A histidine on one of the target's helices is the landmark of this site: the starting binder reaches it from both a helix and a strand. The target is an acyl-CoA thioesterase from unclassified Caldilineaceae, possibly a single domain of it, and the binder is a 63-residue minibinder. All structures and outcomes here come from a structural model, so they are plausible but untested predictions.

Target sequence: MARNAQIDVAVQFSETDLMGVAHHAAWVTWLEMGRLALIDGSGLPYTEIARTHHLSVVSVSLRIRRPLVFGDVARITTVLDNVGSRKVCFAYELHHKHSGVLVGTGATEHVCVDLEGRSSRLPDRVVAALRHEPAQPR

Starting binder sequence: MTFEERVDALARRLLRELDAAMERNVRASYAANGGPDGPIDINITFDAGDDPEKHLALARMMR

Predicted structure:
């Protein structure tokens, strides 16, 4: 039972086409916002990870069941799907906030690289944070 | 233009923007598939291989 993070994103007019329908680029950005919320909520914010390592995206998958339009609020729930020694995967559910309808699902895969972009193992503190292990007491 | 065609055109725009940000050598592939009444599946794959500069570009663009 992975820890989750939940965020609400109001669909911005700039994120829509002429029909008011959100672009797929907006959905990809919403996934990023969701996983950053999950990571930051672990007690090890991405800005701290980024001092030594980065997560490089390998793939983005979306299943869209309903469009979202300007005026809608998307509720994104993000969980850690899998974490390995060099790779991390996140899973996402997107709901229309006010109706509760599932509008889509997503998944992303990332590889860990160092600050020079070379393949790297995830630091132990990052793996512990992502796996819901409590942060060390101060 | 059908809904599917509009969705496909918007997805291609996203891929073009990603390619521009990554110095044109990171291939991004896009596939959109759906049944008559089923959901639309969008899959985007980035091929950075072992190239550190491409990995850094992807990390800068999308975390």
């Amino acid at each position: 039972m992975a820890r989750n993070a939940q965020i609400d994103v109001a669909v911005q007019f700039s994120e829509t086409d002429l029909m008011g329908v959100a672009h797929h680029a907006a959905w990809v950005t919403w996934l990023e916002m969701g996983r950053l919320a999950l990571i930051d909520g672990s007690g090890l914010p991405y800005t701290e990870i980024a001092r030594t390592h980065h997560l490089s995206v390998v793939s983005v998958s979306l299943r869209i069941r309903r469009p979202l339009v300007f005026g809608d609020v998307a509720r994104i729930t993000t969980v850690l799907d899998n974490v390995g020694s060099r790779k991390v995967c996140f899973a996402y559910e997107l709901h229309h906030k006010h109706s509760g309808v599932l509008v889509g699902t997503g998944a992303t895969e990332h590889v860990c690289v160092d600050l020079e972009g070379r393949s790297s193992r995830l630091p132990d503190r990052v793996v512990a944070a992502l796996r819901h292990e409590p942060a060390q007491p101060r | 233009m059908t809904f599917e065609e509009r969705v496909d055109a918007l997805a291609r725009r996203l891929l073009r923007e990603l390619d521009a940000a990554m110095e044109r050598n990171v291939r991004a592939s896009y596939a959109a598939n759906g049944g008559p009444d089923g959901p639309i599946d969008i899959n985007i794959t980035f091929d950075a291989g072992d190239d550190p500069e491409k990995h850094l570009a992807l990390a800068r663009m999308m975390r």

The histidine is the target's H24. Beside it, the binder's strand pairs with the target's strand through backbone hydrogen bonds to V58, V60, L62 and I64. The binder's second helix lies over the target's H54 to V57 and the loop around G117. Each variant is compared with the baseline, the best design so far, which at first is the starting binder.

## L56I

What does L56I, in the binder's second helix, do to predicted binding?

It stays about the same. Isoleucine rests against the target's E116 and G117 just as leucine does, so this spot seems to accept either hydrophobic shape. The first helix and strand add contacts with the target's H24, while the binder's R63 loses the target's L36. The baseline keeps leucine.

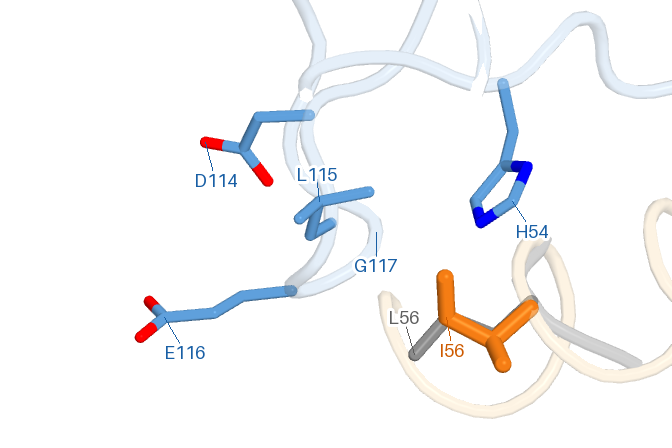
L56I beside the target's H54 and D114 to G117, with the old side chain in gray, the new one in orange and target residues in blue. Dashes in these pictures mark polar contacts in a single prediction; the text counts only contacts that most of the models share.

## T45R

How does T45R, on the binder's strand, fare?

The mutation is computed to be neutral and is not kept. Threonine only grazes the target's V58 and S59, whereas arginine reaches E109 and forms a salt bridge. Water competes for charged groups at a surface, which may explain why the new pair brings no clear gain.

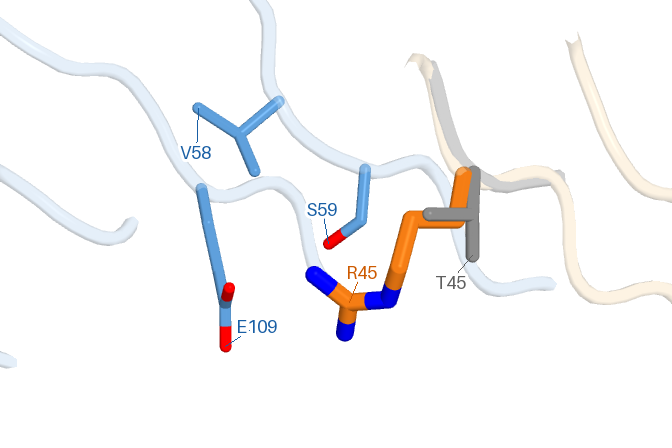
T45R with the target's V58, S59 and E109.

## V7L

Does V7L, early in the binder's first helix, make a difference?

Predicted binding hardly moves. Valine sits against the target's H24, and leucine, although larger, only brushes it. That contact appears to matter little, and valine stays.

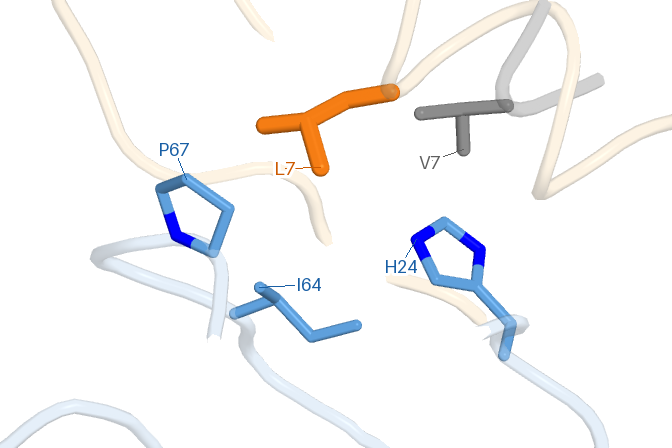
V7L with the target's H24, I64 and P67.

## P52V

What follows from P52V, in the binder's second helix?

Predicted binding is weaker, so proline stays. Proline lies against the target's G117 and R118, but with valine the binder can no longer be placed with confidence. The ring restricts the backbone and may help set the helix against this loop, though an uncertain pose cannot confirm that.

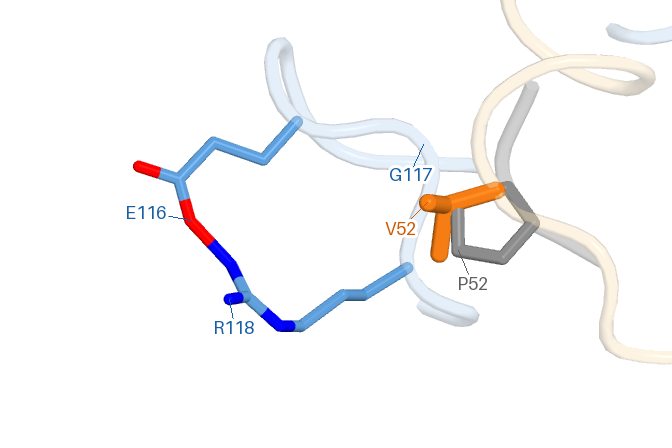
P52V with the target's E116, G117 and R118.

## V7I

How does V7I compare with the baseline?

It is computed to be neutral. Like leucine, isoleucine keeps only a glancing contact with the target's H24. Three aliphatic side chains perform alike here, suggesting that exact fit is unimportant, and the baseline is unchanged.

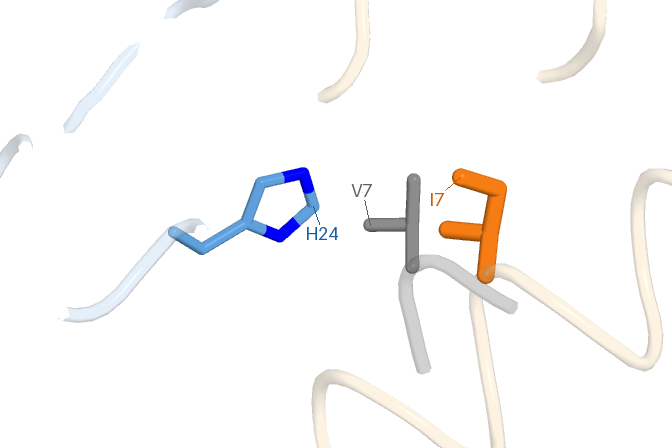
V7I with the target's H24.

## L14I

What is the effect of L14I, further along the binder's first helix?

There is no clear change in predicted binding. Leucine touches the target's H24 and A25, while isoleucine, which branches closer to the backbone, touches only H24. The A25 contact seems dispensable from this position. Leucine is retained.

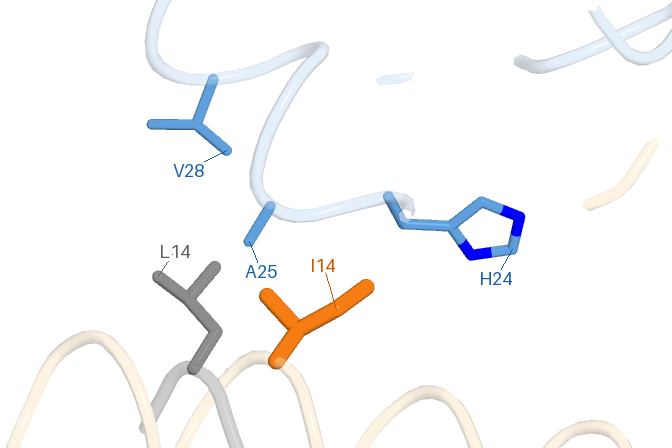
L14I with the target's H24, A25 and V28.

## D41S

What happens with D41S, on the binder's strand?

Predicted binding holds about level. Aspartate lies along the target's R63 and forms a salt bridge with it, whereas the short, uncharged serine merely skims L62 and R63. The strand pairing probably depends more on its backbone hydrogen bonds than on this charge pair. Aspartate stays.

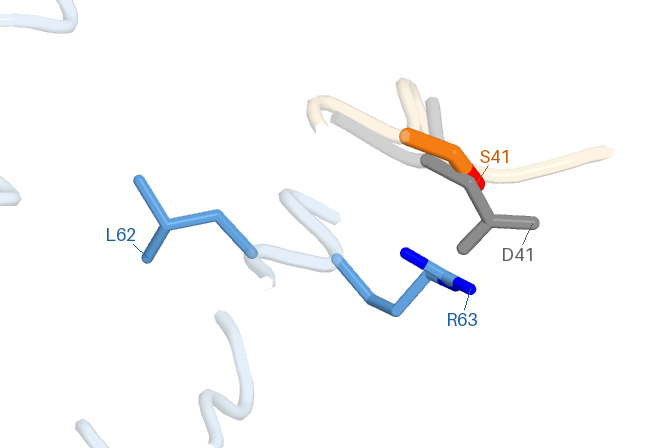
D41S with the target's L62 and R63.

## L56M

How does the binder respond to L56M?

The mutation is computed to be neither favorable nor unfavorable. Flexible methionine keeps leucine's contacts with the target's E116 and G117 and also reaches H54 and L115. Covering more surface brings no evident reward here, so the baseline stands.

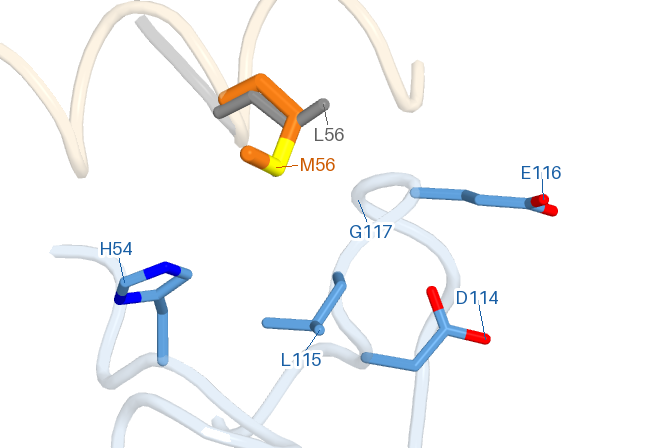
L56M with the target's H54 and D114 to G117.

## R13E

What comes of R13E, a charge reversal in the binder's first helix?

Predicted binding is essentially unchanged. Arginine donates a hydrogen bond to the target's H23, while glutamate finds no lasting partner on the target. The bond seems to contribute little, and the mutation is not adopted.

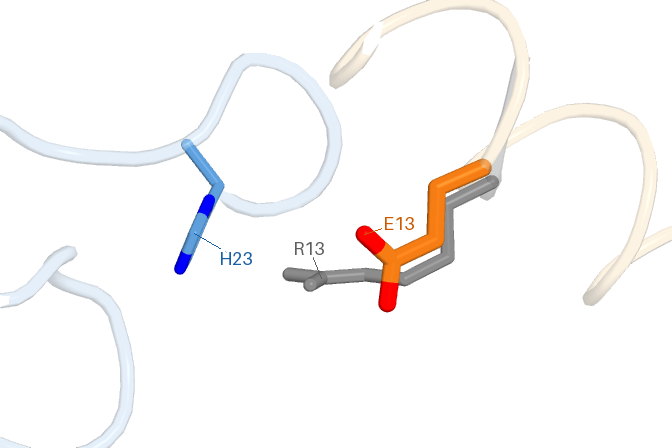
R13E with the target's H23.

## A59Y

Where does A59Y, in the binder's second helix, leave predicted binding?

It is weaker than the baseline's. Alanine sits against the target's H54, and tyrosine touches both H54 and Y46. Despite the added contact, the ring may be too bulky for the helix to settle comfortably. Alanine stays.

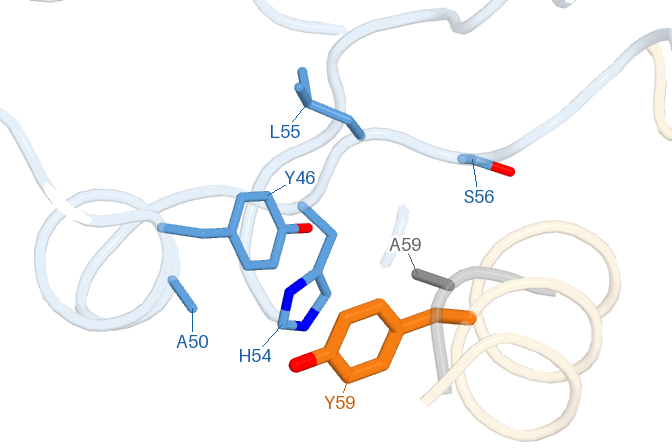
A59Y with the target's Y46, A50, H54, L55 and S56.

## H55L

Does H55L, also in the second helix, change the picture?

The computed effect is neutral. Histidine hydrogen-bonds to the target's S56 and rests against S56 and V113. Leucine keeps both packing contacts and has a backbone hydrogen bond to S56, so filling the space may matter more than having a polar ring. The baseline keeps histidine.

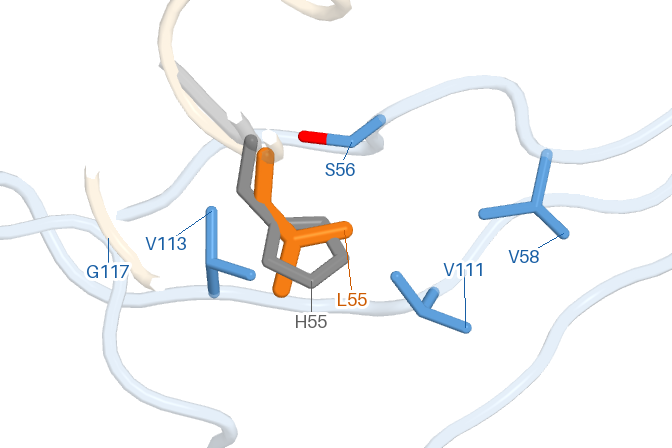
H55L with the target's S56, V58, V111, V113 and G117.

## L56E

What is the outcome of L56E?

This mutation is computed to be unfavorable and is dropped. Leucine lies against the target's E116 and G117, but the glutamate variant has no reliable pose. Since isoleucine and methionine are tolerated, a likely cause is the negative charge, which replaces a hydrophobic group near the target's acidic D114 and E116.

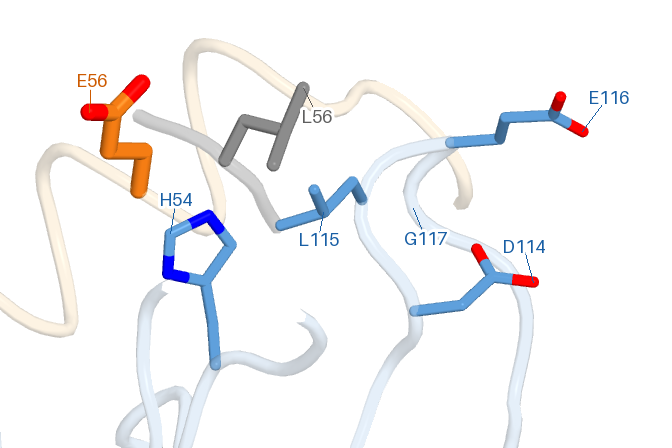
L56E with the target's H54 and D114 to G117.

## N43F

How does N43F, midway along the binder's strand, turn out?

Predicted binding is much as before. Asparagine hydrogen-bonds to the target's S61, and phenylalanine lays its ring against the same residue. Either kind of contact appears to serve, and asparagine remains.

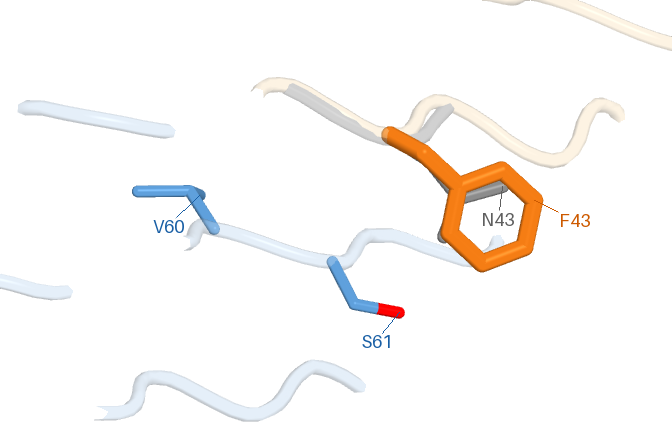
N43F with the target's V60 and S61.

## L58F

What does L58F do in the binder's second helix?

Predicted binding is stronger, and this variant becomes the baseline. Leucine rests on the target's V57, yet phenylalanine only lightly touches S56 and V57, so the local contacts do not explain the gain. Elsewhere, the binder's L10 now meets the target's H24 and A25, and its R13 meets A25. The larger ring may act indirectly, by adjusting how the first helix sits.

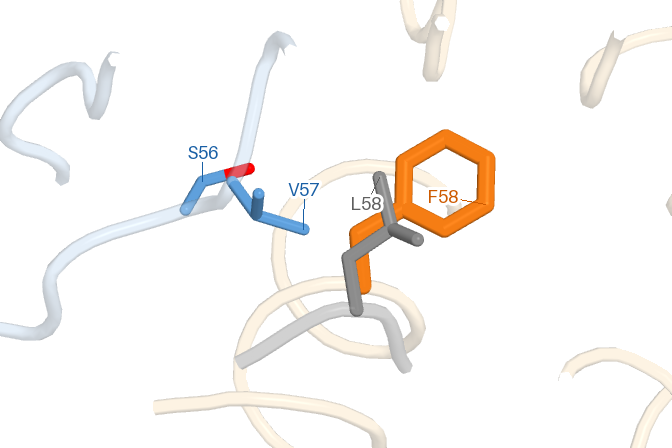
L58F with the target's S56 and V57.

## E23D

What happens when E23D, in the binder's first helix, is added to L58F?

Predicted binding is much stronger, and the mutation is carried forward. Neither glutamate nor aspartate makes a stable contact with the target, so no direct interaction accounts for this.

Instead, the contacts move along the helix. The binder's L10 and R13 lose the contacts they had just gained, while its L14, E17 and L18 meet the target's H24, H23 and A25, respectively. The shorter side chain may favor a different seating of the helix.

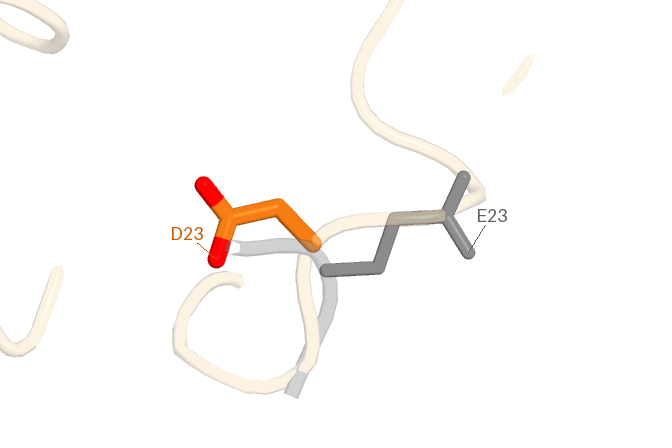
E23D, with no target residue close enough to be drawn.

## F46L

How does F46L, on the binder's strand, fare against this baseline?

It is computed to be strongly unfavorable, and phenylalanine stays. Both side chains touch the target's V57 and V58, and the backbone hydrogen bond to V58 survives. The first helix changes, however: the binder's E17 loses the target's H23 to R13, and its L18 loses the target's A25 and V28. The aromatic ring may supply bulk that both fills this hydrophobic patch and supports the helix.

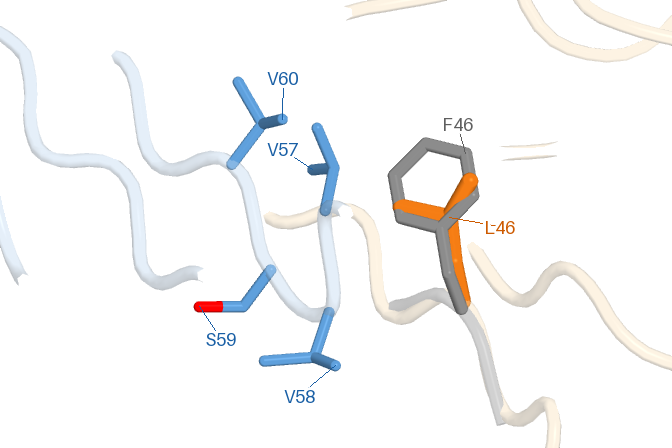
F46L with the target's V57, V58, S59 and V60.

## L18F

What is the result of L18F, in the binder's first helix?

The mutation is computed to be favorable and joins the baseline. Leucine touches the target's A25 and V28, while phenylalanine spans V28 and V60, plausibly a better fit for a broad hydrophobic ring.

The helix contacts shift again. The binder's M22 takes over the target's H24 and A25 from L14, and its E17 leaves H23. The binder's D23 now hydrogen-bonds to H24. These changes may share in the gain.

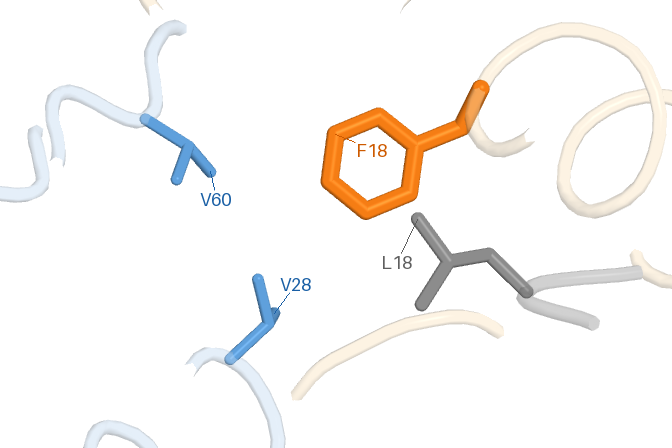
L18F with the target's V28 and V60, the old binder laid onto the new pose.

## R63V

What does R63V, at the binder's C-terminus, do?

Predicted binding remains about the same, so arginine is kept. Arginine lies against the target's E32 and Y46, with a backbone hydrogen bond to R35. Valine preserves these, adding contact with L36 and a backbone hydrogen bond to E32. The backbone and nonpolar packing appear to matter more here than a positive side chain.

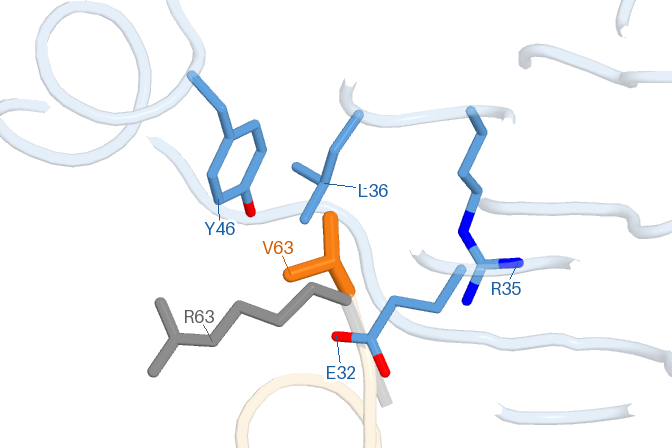
R63V with the target's E32, R35, L36 and Y46.

## What the target wants

The best design is L18F+E23D+L58F. Its predicted binding is much stronger than the starting binder's, and its interface is modelled with confidence.

Final binder sequence: MTFEERVDALARRLLREFDAAMDRNVRASYAANGGPDGPIDINITFDAGDDPEKHLAFARMMR

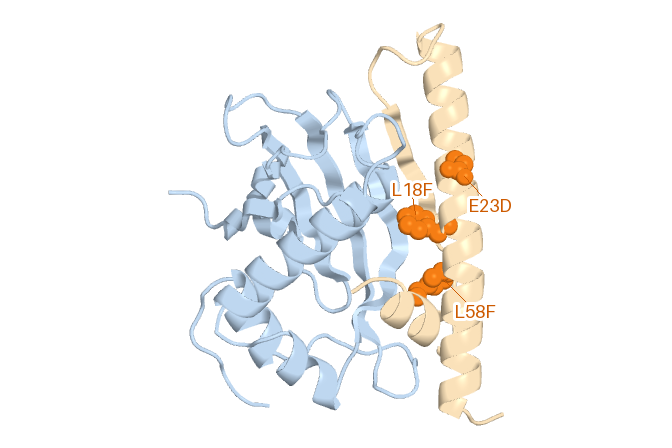
The final complex, with the target in pale blue, the binder in pale orange and the side chains that differ from the start as orange spheres.

The predictions favor a paired strand with hydrophobic packing beside it. The binder's I40, I42, I44 and F46 make backbone hydrogen bonds to the target's I64, L62, V60 and V58. The target's V28, V57 and V60 form a nonpolar patch covered by the binder's F18, F46, F58 and M62. Phenylalanine is favored over leucine at all three aromatic positions, most sharply at 46, although the benefit at 58 seems indirect.

The target's H24 ends up surrounded by the binder's M22, D23, V26 and I42. Aspartate is strongly favored over glutamate at binder position 23, though that advantage appears before its hydrogen bond does.

In the binder's second helix, the predictions favor proline at 52, a hydrophobic side chain at 56 and a small one at 59, while histidine and leucine both suit 55. Individual salt bridges and side-chain hydrogen bonds at binder positions 13, 41, 43 and 45 make little computed difference in the starting design. The changes to avoid are leucine at 46, valine at 52, a negative charge at 56 and a bulky ring at 59.